The binder, an antibody Fv, covers a mostly helical surface of the antibiotic biosynthesis monooxygenase from Actinomadura, where exposed hydrophobic side chains lie among charged and polar ones. All structures and effects described here are computed predictions, not measurements.

Target sequence: MALPEPPYIAVYITSILSDDLDGYDELNDQMVKLSEEQPGYLGRESLPGEGNEERVVIYWRDLESLKGWRLHPEHQVAMRAGRERYYTSYDIRVTRVEREYGFRRDPAG

Starting Fv: VH: QVQLVQSGAEVKKPGSSVKVSCKASGYTLNSYTISWVRQAPGQGLEWIGGIFPLIAIANYNAKFQGRVTITVDKSTTTAYMELSSLRSEDTAVYFCARRSVLKPRGGFDVWGQGTTVTVSS VL: DIQMTQSPSSLSASVGDRVTITCKASQSVFYYLAWYQQKPGKAPKFLIYAASSRESGVPDRFSGSGSGTDFTLTISSLQPEDFATYFCQQGSAYPFTFGQGTKLEIK

Here is the predicted structure of the unmutated complex.
Amino acid sequence: MALPEPPYIAVYITSILSDDLDGYDELNDQMVKLSEEQPGYLGRESLPGEGNEERVVIYWRDLESLKGWRLHPEHQVAMRAGRERYYTSYDIRVTRVEREYGFRRDPAG
Amino acid sequence: QVQLVQSGAEVKKPGSSVKVSCKASGYTLNSYTISWVRQAPGQGLEWIGGIFPLIAIANYNAKFQGRVTITVDKSTTTAYMELSSLRSEDTAVYFCARRSVLKPRGGFDVWGQGTTVTVSS
Amino acid sequence: DIQMTQSPSSLSASVGDRVTITCKASQSVFYYLAWYQQKPGKAPKFLIYAASSRESGVPDRFSGSGSGTDFTLTISSLQPEDFATYFCQQGSAYPFTFGQGTKLEIK
């Protein structure tokens, strides 16, 4: 996944699933596809979770783009379903990536 | 063929309720929301509310808060809108219309034929 | 609520004319803007989505443009069947809201 030059927004989401998951997979798939079409969407990645924990990072160009997604009509309905049925808890951290750098070792031979 | 077919015209007295049906056919119900939009005589279009059948969650325009209930029966693929405490200004044509979840940049691509509700003493 | 303001409220034109209808949102709706055509006694007909994309079966003479707050529907060469009322609609936020309409009449 190729991200633009900083700054950009990284939203860390950790969710704990409930026992009531009827329709969850289909709804989640629809919301992933919907988010990919939103202005300012940059990408997403899954992080390791245990048991009924789900962890994801979603990347956005700026806070305005993130606001557009948070207020999106179909996404708001989905978030309500999450609070009422699918999640027992979730935590969201909105962060701003100010700088990035890395290292890549050339393979021997 | 994609269709939304609504129940017939209603004449109601002030203070009563009306329940309009919208039978959906020819498409995958869970991939769309269904909304209700009304149009008073000679007037524009007003969104009343909608429902997402996949999760059976409705949203309402605050203007109608407390007076409207939108439901869906997935076994009959029929959505309903019930408007209570009717007033003369509720006289309008009521439309149901669908909106794709998978093509969120779209609008209401298919509409029902409309149901005339007349509220008079 | 996001207010959608159309102009003009009505206009008269002749077959073959080019007409332009504008729609202004009270806040950014990005490109979540649709246009509809409505004839008397009928349900609205979906014309344009995402501000500028034509729905399947809509003639090439219809075009939409704009983003953010200012949008335009253009009919490049009016046909007899185009005399109707036209509405814009924002799909960016609940409640969904429509412009007041533009009545296009034959001169």

Numbering is sequential along each chain. Binder residues are labelled VH or VL, and unlabelled residues belong to the target. At the start, CDR-H2 covers Leu27, Val77 and Ala81, while CDR-H3 reaches Gln30, Lys33, Glu37 and Glu74. CDR-L1 meets the stretch from Glu37 to Pro39, and CDR-L3 rests on Pro73 and Val77. Each variant is built on and compared with the template, the best design up to that point.

## Variant 1: VH L102V

VH L102V scores far above the starting design. This CDR-H3 side chain lies against Gln30 and Lys33 both before and after, while neighbouring VH Val101 loses its contact with Glu74. The contacts do not explain so large a gain, although the shorter, β-branched valine may fit more easily against the helix. This variant becomes the template.

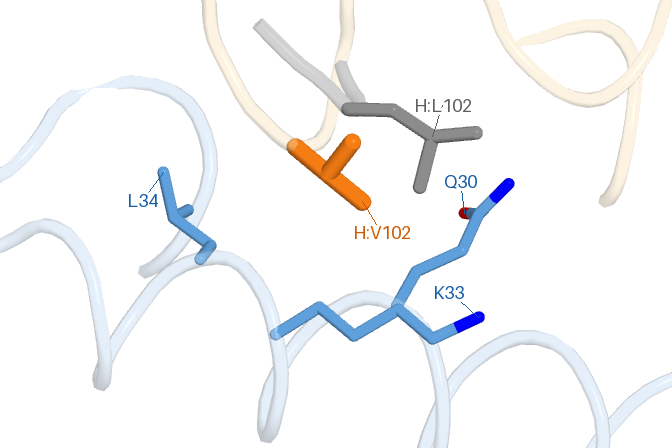
VH L102V is shown beside Gln30, Lys33 and Leu34, with the old side chain in gray, the new one in orange and target residues in blue. Each close-up shows one of several predicted models, with close polar atoms joined by dashes; the description keeps to bonds found in a majority of the models.

## Variant 2: VH G106P + VL F30Y

With VH G106P + VL F30Y, computed binding goes down. VH position 106 makes no lasting target contact as either residue, but proline restricts the CDR-H3 backbone. In CDR-L1, tyrosine meets Glu64 where phenylalanine met Pro39. VL Tyr32 gains His72, whereas VH Val102 loses Lys33 and VH Pro104 loses Leu34. CDR-H3 may have shifted, though either change could be responsible, and neither is kept.

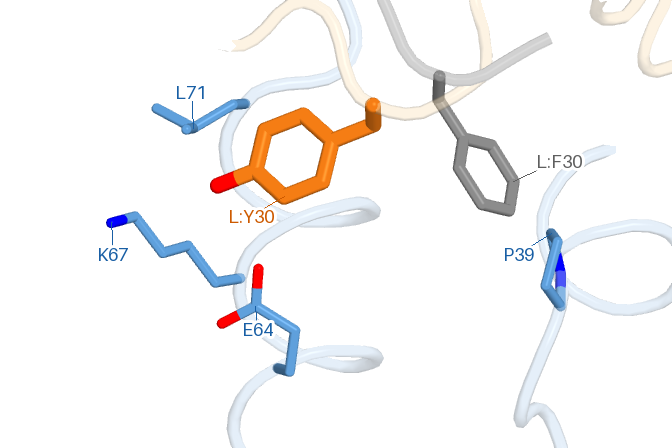
VL F30Y is shown with Pro39, Glu64, Lys67 and Leu71.

## Variant 3: VH L54K + VL Y31M

VH L54K + VL Y31M is predicted to weaken binding greatly. In CDR-H2, lysine forms a salt bridge with Glu26 but gives up leucine's contact with Leu27, and VH Ile55 loses Tyr86. In CDR-L1, methionine does not hold tyrosine's place against Pro39. The new charge pair apparently fails to repay the lost nonpolar packing, and the template stands.

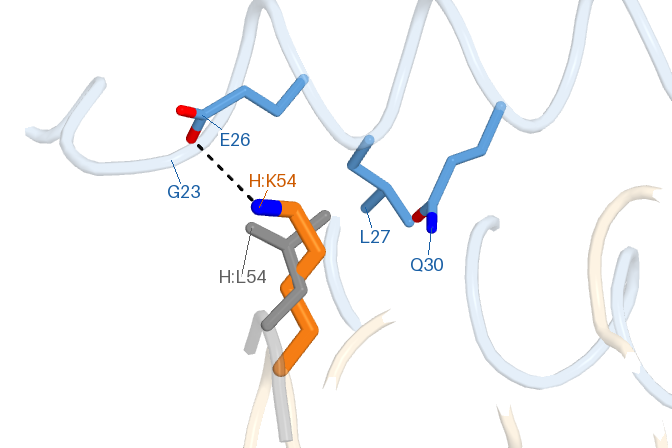
VH L54K appears alongside Gly23, Glu26, Leu27 and Gln30.

## Variant 4: VL F30W + Y94F

VL F30W + Y94F is predicted to stabilize the complex. The larger tryptophan ring keeps Pro39 and extends to Glu64 and Ser65. In CDR-L3, phenylalanine covers Pro73 and Val77 as tyrosine did, without a hydroxyl near these nonpolar residues. Broader coverage, a more hydrophobic ring or both could account for the gain. Both changes enter the template.

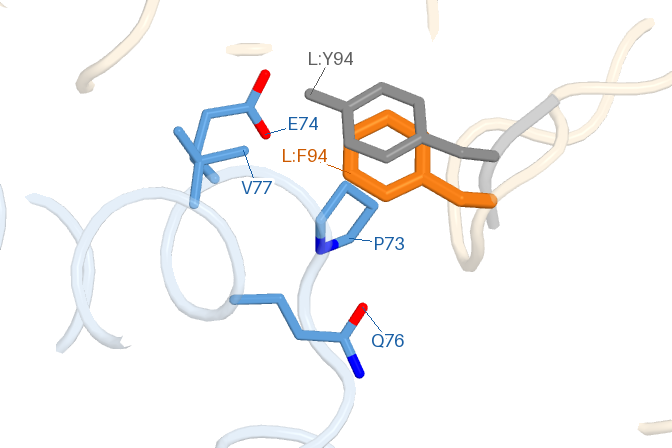
VL Y94F is drawn with Pro73, Glu74, Gln76 and Val77.

## Variant 5: VH R99Y

Computed binding goes down sharply with VH R99Y. The template's CDR-H3 arginine lies against Glu74 and forms a salt bridge with it, which neutral tyrosine cannot do. The variant cannot be placed reliably on the target, so its contacts are unknown. The result suggests that the charge pair anchors the loop, and arginine stays.

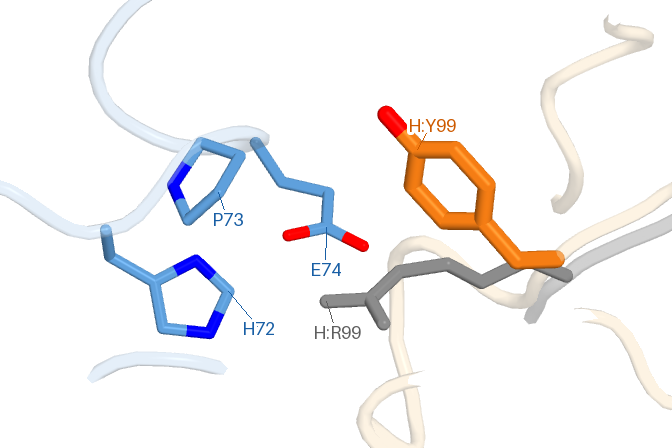
VH R99Y is shown near His72, Pro73 and Glu74.

## Variant 6: VL Y31N

VL Y31N scores about level with the template. Tyrosine hydrogen-bonds to the backbone of Glu37 and leans on Pro39, whereas the smaller asparagine makes no persistent contact. These CDR-L1 interactions therefore seem to add little overall, perhaps because water satisfies the backbone just as well. The template is unchanged.

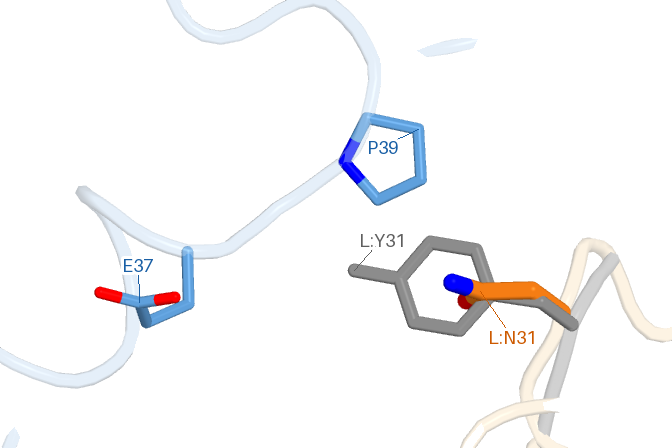
VL Y31N appears with Glu37 and Pro39.

## Variant 7: VL A93S + F94Y

VL A93S + F94Y ranks worse and is set aside. Each change adds a hydroxyl to CDR-L3. Serine only grazes Pro73, as alanine did, and tyrosine retains Pro73 and Val77, while VL Trp30 loses Ser65. Added polarity beside a nonpolar patch may be unfavorable, but the two changes cannot be separated.

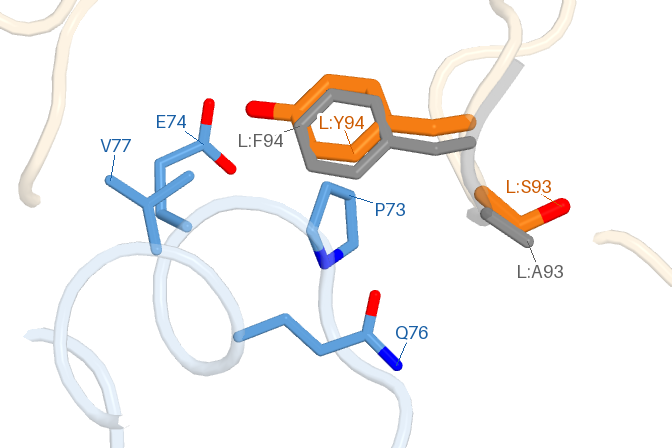
VL A93S + F94Y is shown with Pro73, Glu74, Gln76 and Val77.

## Variant 8: VH V102L + VL F94Y

Restoring two starting residues, VH V102L + VL F94Y, scores far below the template. Leucine still meets Gln30 and Lys33, and tyrosine still meets Pro73 and Val77. VH Val101 regains Glu74, but VL Trp30 loses Glu64 and VL Tyr31 loses Pro39. Given variant 1, leucine probably explains much of the drop. Neither reversion is kept.

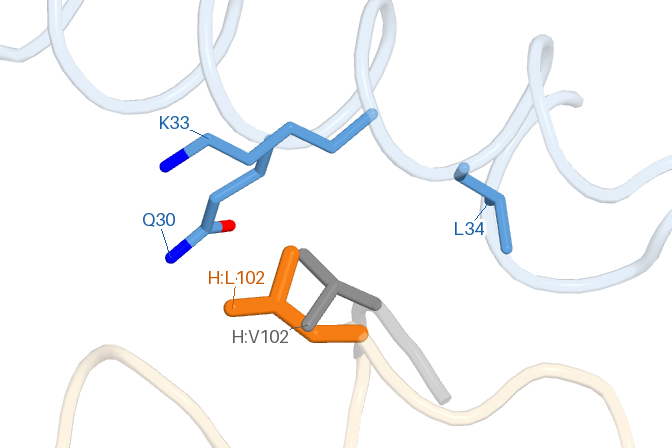
VH V102L is drawn beside Gln30, Lys33 and Leu34.

## Variant 9: VH F52V + I55E

VH F52V + I55E is predicted to destabilize the complex severely. Valine keeps phenylalanine's contact with Val77 but no longer reaches Leu27. Glutamate retains Leu27 and Tyr86, trades Val77 for Ala81, hydrogen-bonds to Tyr86 and replaces a backbone hydrogen bond to Arg85 with a salt bridge. Removing a ring and partly burying a charge probably cost more on this hydrophobic patch than the polar bonds return. The template stands.

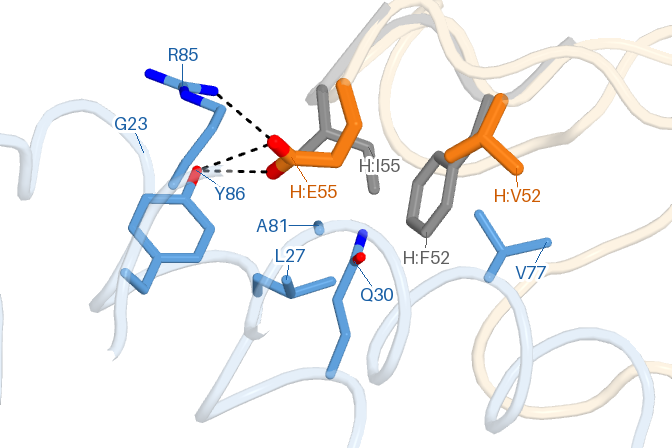
VH F52V + I55E appears among target residues including Leu27, Val77, Ala81, Arg85 and Tyr86.

## Variant 10: VH V101H

VH V101H ranks far worse and is dropped. Histidine replaces valine's packing against Gln30 with a hydrogen bond and also touches Glu74. Contacts appear between VH Phe52 and Glu74, VH Pro104 and Glu37, and VL Trp30 and Gly68, while VH Val102 loses Lys33. The bulkier, polar ring may unseat CDR-H3 in a way that the added contacts do not offset.

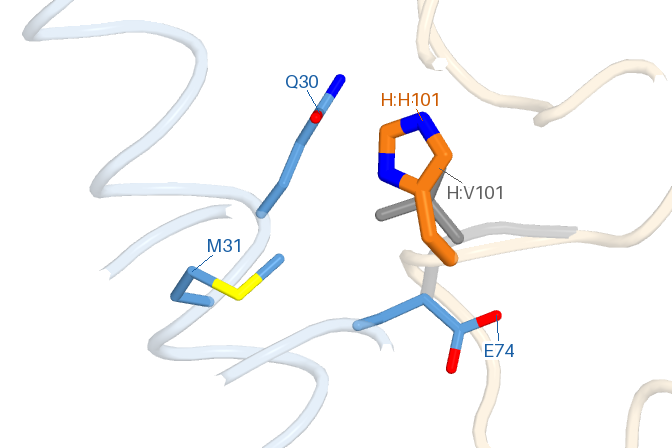
VH V101H is shown with Gln30, Met31 and Glu74.

## Variant 11: VL Y32K + F94Y

VL Y32K + F94Y is predicted to weaken binding. In CDR-L1, lysine preserves the hydrogen bond to Gln38 but loses the aromatic ring's contact with His72. The CDR-L3 tyrosine keeps Pro73 and Val77. The cost could come from the lost packing or the restored hydroxyl, and neither change is carried forward.

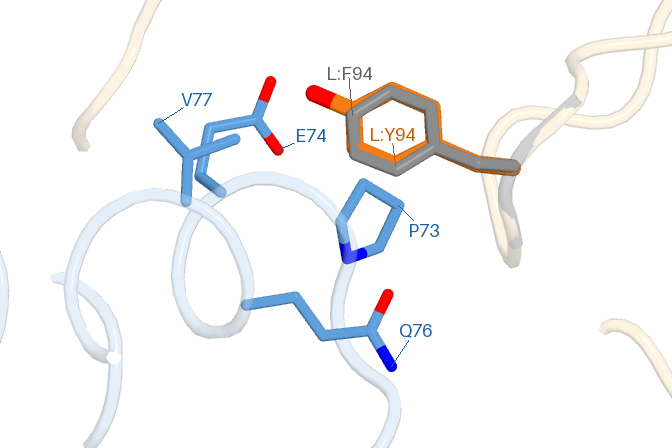
VL F94Y is drawn next to Pro73, Glu74, Gln76 and Val77.

## Variant 12: VH R99M + V101Y

For VH R99M + V101Y, computed binding goes down steeply. In the template, the arginine pairs with Glu74 and the valine rests on Gln30, but the variant's placement is too uncertain to assign contacts. Loss of the charge and added bulk are both plausible causes, in line with variants 5 and 10. The template is retained.

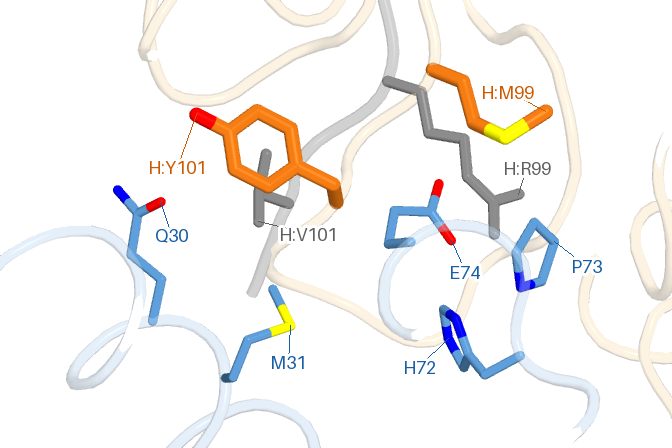
VH R99M + V101Y appears with Gln30, Met31, His72, Pro73 and Glu74.

## Variant 13: VL S92V + A93M

VL S92V + A93M scores below the template and is not adopted. Valine, like serine, only skims Leu71, His72 and Pro73. Methionine adds a faint contact with Leu71 to the one alanine had with Pro73. Larger hydrophobic side chains thus gain no firm packing in this part of CDR-L3, and the contacts leave the decline unexplained.

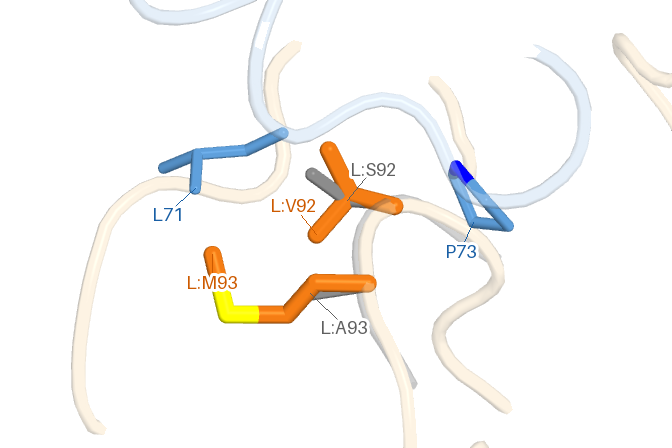
VL S92V + A93M is shown beside Leu71 and Pro73.

## Variant 14: VH S100K + VL F94I

The pair VH S100K + VL F94I ranks worse. In CDR-H3, lysine loses serine's marginal contact with Glu74 despite its complementary charge. In CDR-L3, isoleucine holds Pro73 but not Val77, suggesting that a ring spans the two better. New contacts of VH Asn59 with Val77 and VH Val101 with Glu74, plus a backbone hydrogen bond between VH Lys103 and Glu37, do not compensate. Both changes are dropped.

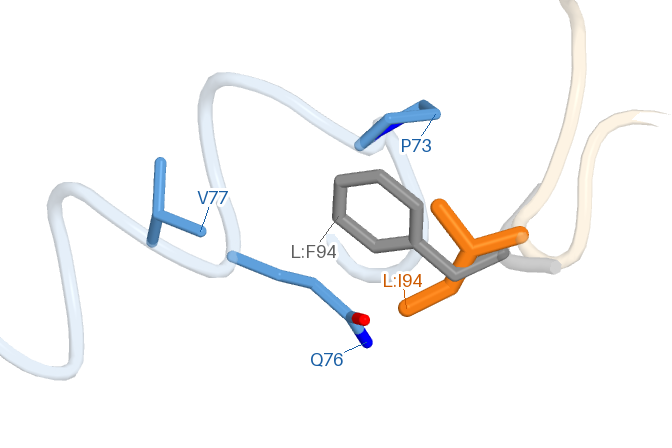
VL F94I is drawn with Pro73, Gln76 and Val77.

## Variant 15: VH V102R + VL S92N

VH V102R + VL S92N is predicted to weaken binding substantially, leaving the template in place. Arginine lies against Gln30 and Lys33 as valine did, and asparagine remains at the fringe of Leu71, His72 and Pro73. These unchanged partners offer no explanation, though a long, positive side chain beside Lys33 could be unfavorable in both size and charge.

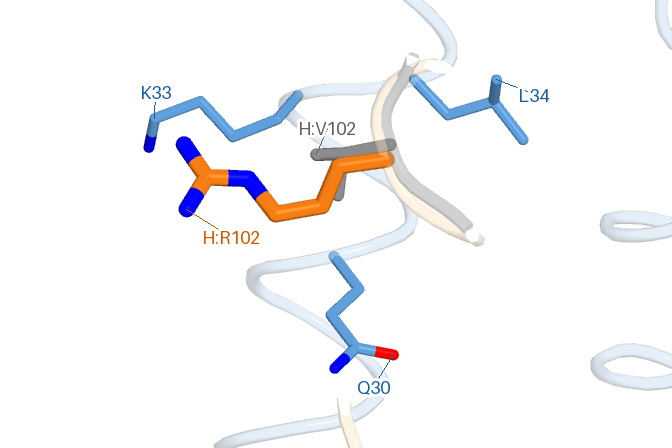
VH V102R appears next to Gln30, Lys33 and Leu34.

## Variant 16: VH V102Y + VL S92I

VH V102Y + VL S92I scores far below the template and is discarded. Tyrosine keeps Gln30 and Lys33, and isoleucine only brushes Leu71, His72 and Pro73. Alongside the leucine and arginine variants, this points to a size limit at VH position 102, although the contacts do not show one and the VL change may contribute.

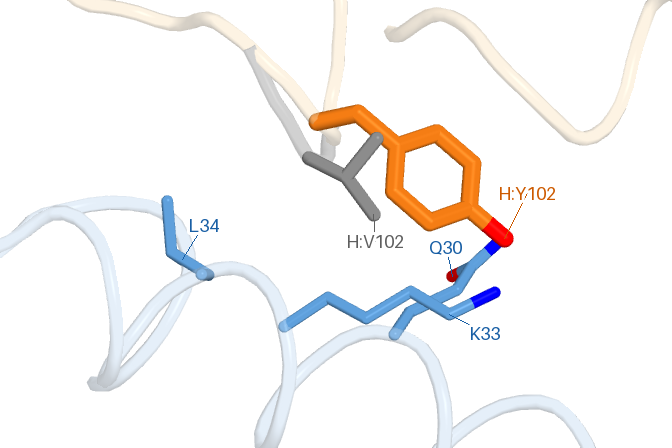
VH V102Y is shown with Gln30, Lys33 and Leu34.

## Variant 17: VH I55V + VL Y31N

With VH I55V + VL Y31N, computed binding goes up. Valine keeps Leu27 and Tyr86, exchanges Val77 for Ala81 and loses the backbone hydrogen bond to Arg85. Asparagine releases Glu37 and Pro39, and VH Val101 gains Glu74. Because VL Y31N alone is about neutral, the gain probably comes from the valine, which may settle more closely into the hydrophobic patch. Both changes join the template.

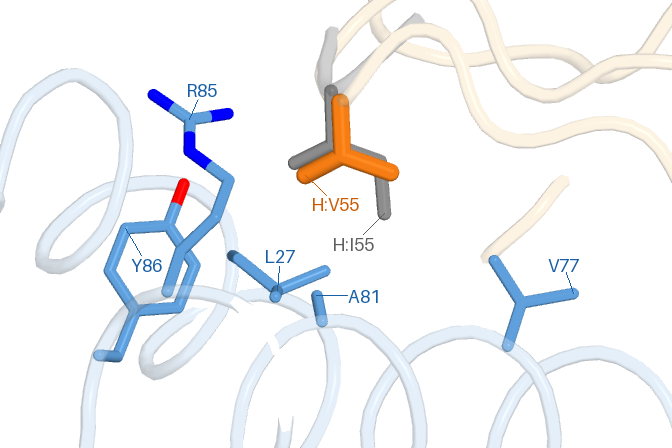
VH I55V is drawn among Leu27, Val77, Ala81, Arg85 and Tyr86.

## Variant 18: VH N30S + L54I

VH N30S + L54I is predicted to destabilize the complex. In CDR-H1, serine keeps the backbone hydrogen bond to Gln30 and adds a hydrogen bond to Glu26. Isoleucine covers Glu26 and Leu27 as leucine did. The contacts do not account for the loss, though branching nearer the backbone may suit CDR-H2 less well at this position. Neither change is kept.

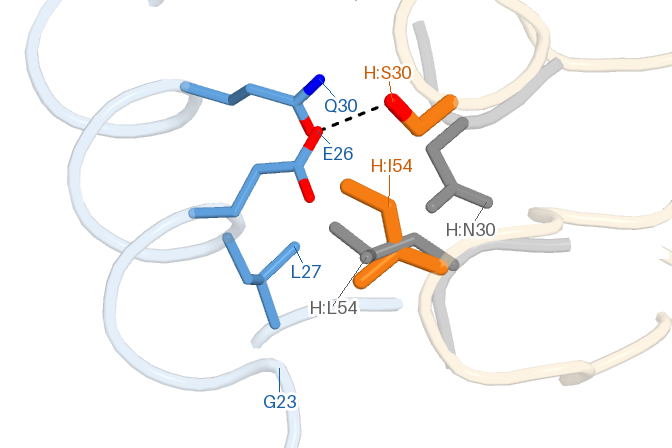
VH N30S + L54I appears with Gly23, Glu26, Leu27 and Gln30.

## The best design and what the predictions favor

Variant 17 is the best design overall and ranks far better than the start, with a confidently predicted interface. It carries VH I55V + L102V and VL F30W + Y31N + Y94F.

Final Fv: VH: QVQLVQSGAEVKKPGSSVKVSCKASGYTLNSYTISWVRQAPGQGLEWIGGIFPLVAIANYNAKFQGRVTITVDKSTTTAYMELSSLRSEDTAVYFCARRSVVKPRGGFDVWGQGTTVTVSS VL: DIQMTQSPSSLSASVGDRVTITCKASQSVWNYLAWYQQKPGKAPKFLIYAASSRESGVPDRFSGSGSGTDFTLTISSLQPEDFATYFCQQGSAFPFTFGQGTKLEIK

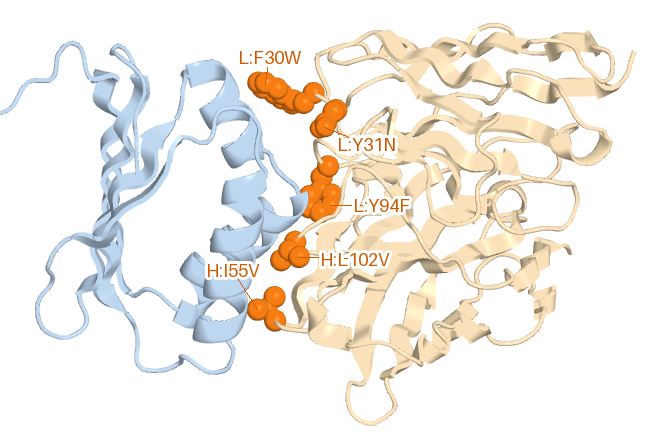
The whole final complex is shown with the target in pale blue, the binder in pale orange and the side chains that differ from the start as orange spheres.

In CDR-H3, the predictions favor VH Arg99 paired with Glu74, and the compact VH Val101 and VH Val102 against the helix bearing Gln30 and Lys33. These preferences are the best supported, since each is tested by a single change.

The other preferences rest on paired changes. The patch formed by Leu27, Val77, Ala81 and Tyr86 is best matched by a hydrophobic CDR-H2, with VH Phe52, VH Leu54 and VH Val55. The light chain is favored with aromatic rings: VL Trp30 across Pro39, Glu64 and Ser65, VL Tyr32 at Gln38 and His72, and VL Phe94 over Pro73 and Val77. VL position 31 appears to need no target contact.

The predictions argue against removing the charge at VH position 99, enlarging VH positions 101 and 102 and, less certainly, placing charges at VH positions 54 and 55 or larger residues at VL positions 92 and 93. Extra hydrogen bonds and salt bridges do not by themselves raise computed binding. On this surface, the predictions favor closely fitting nonpolar side chains around the salt bridge to Glu74.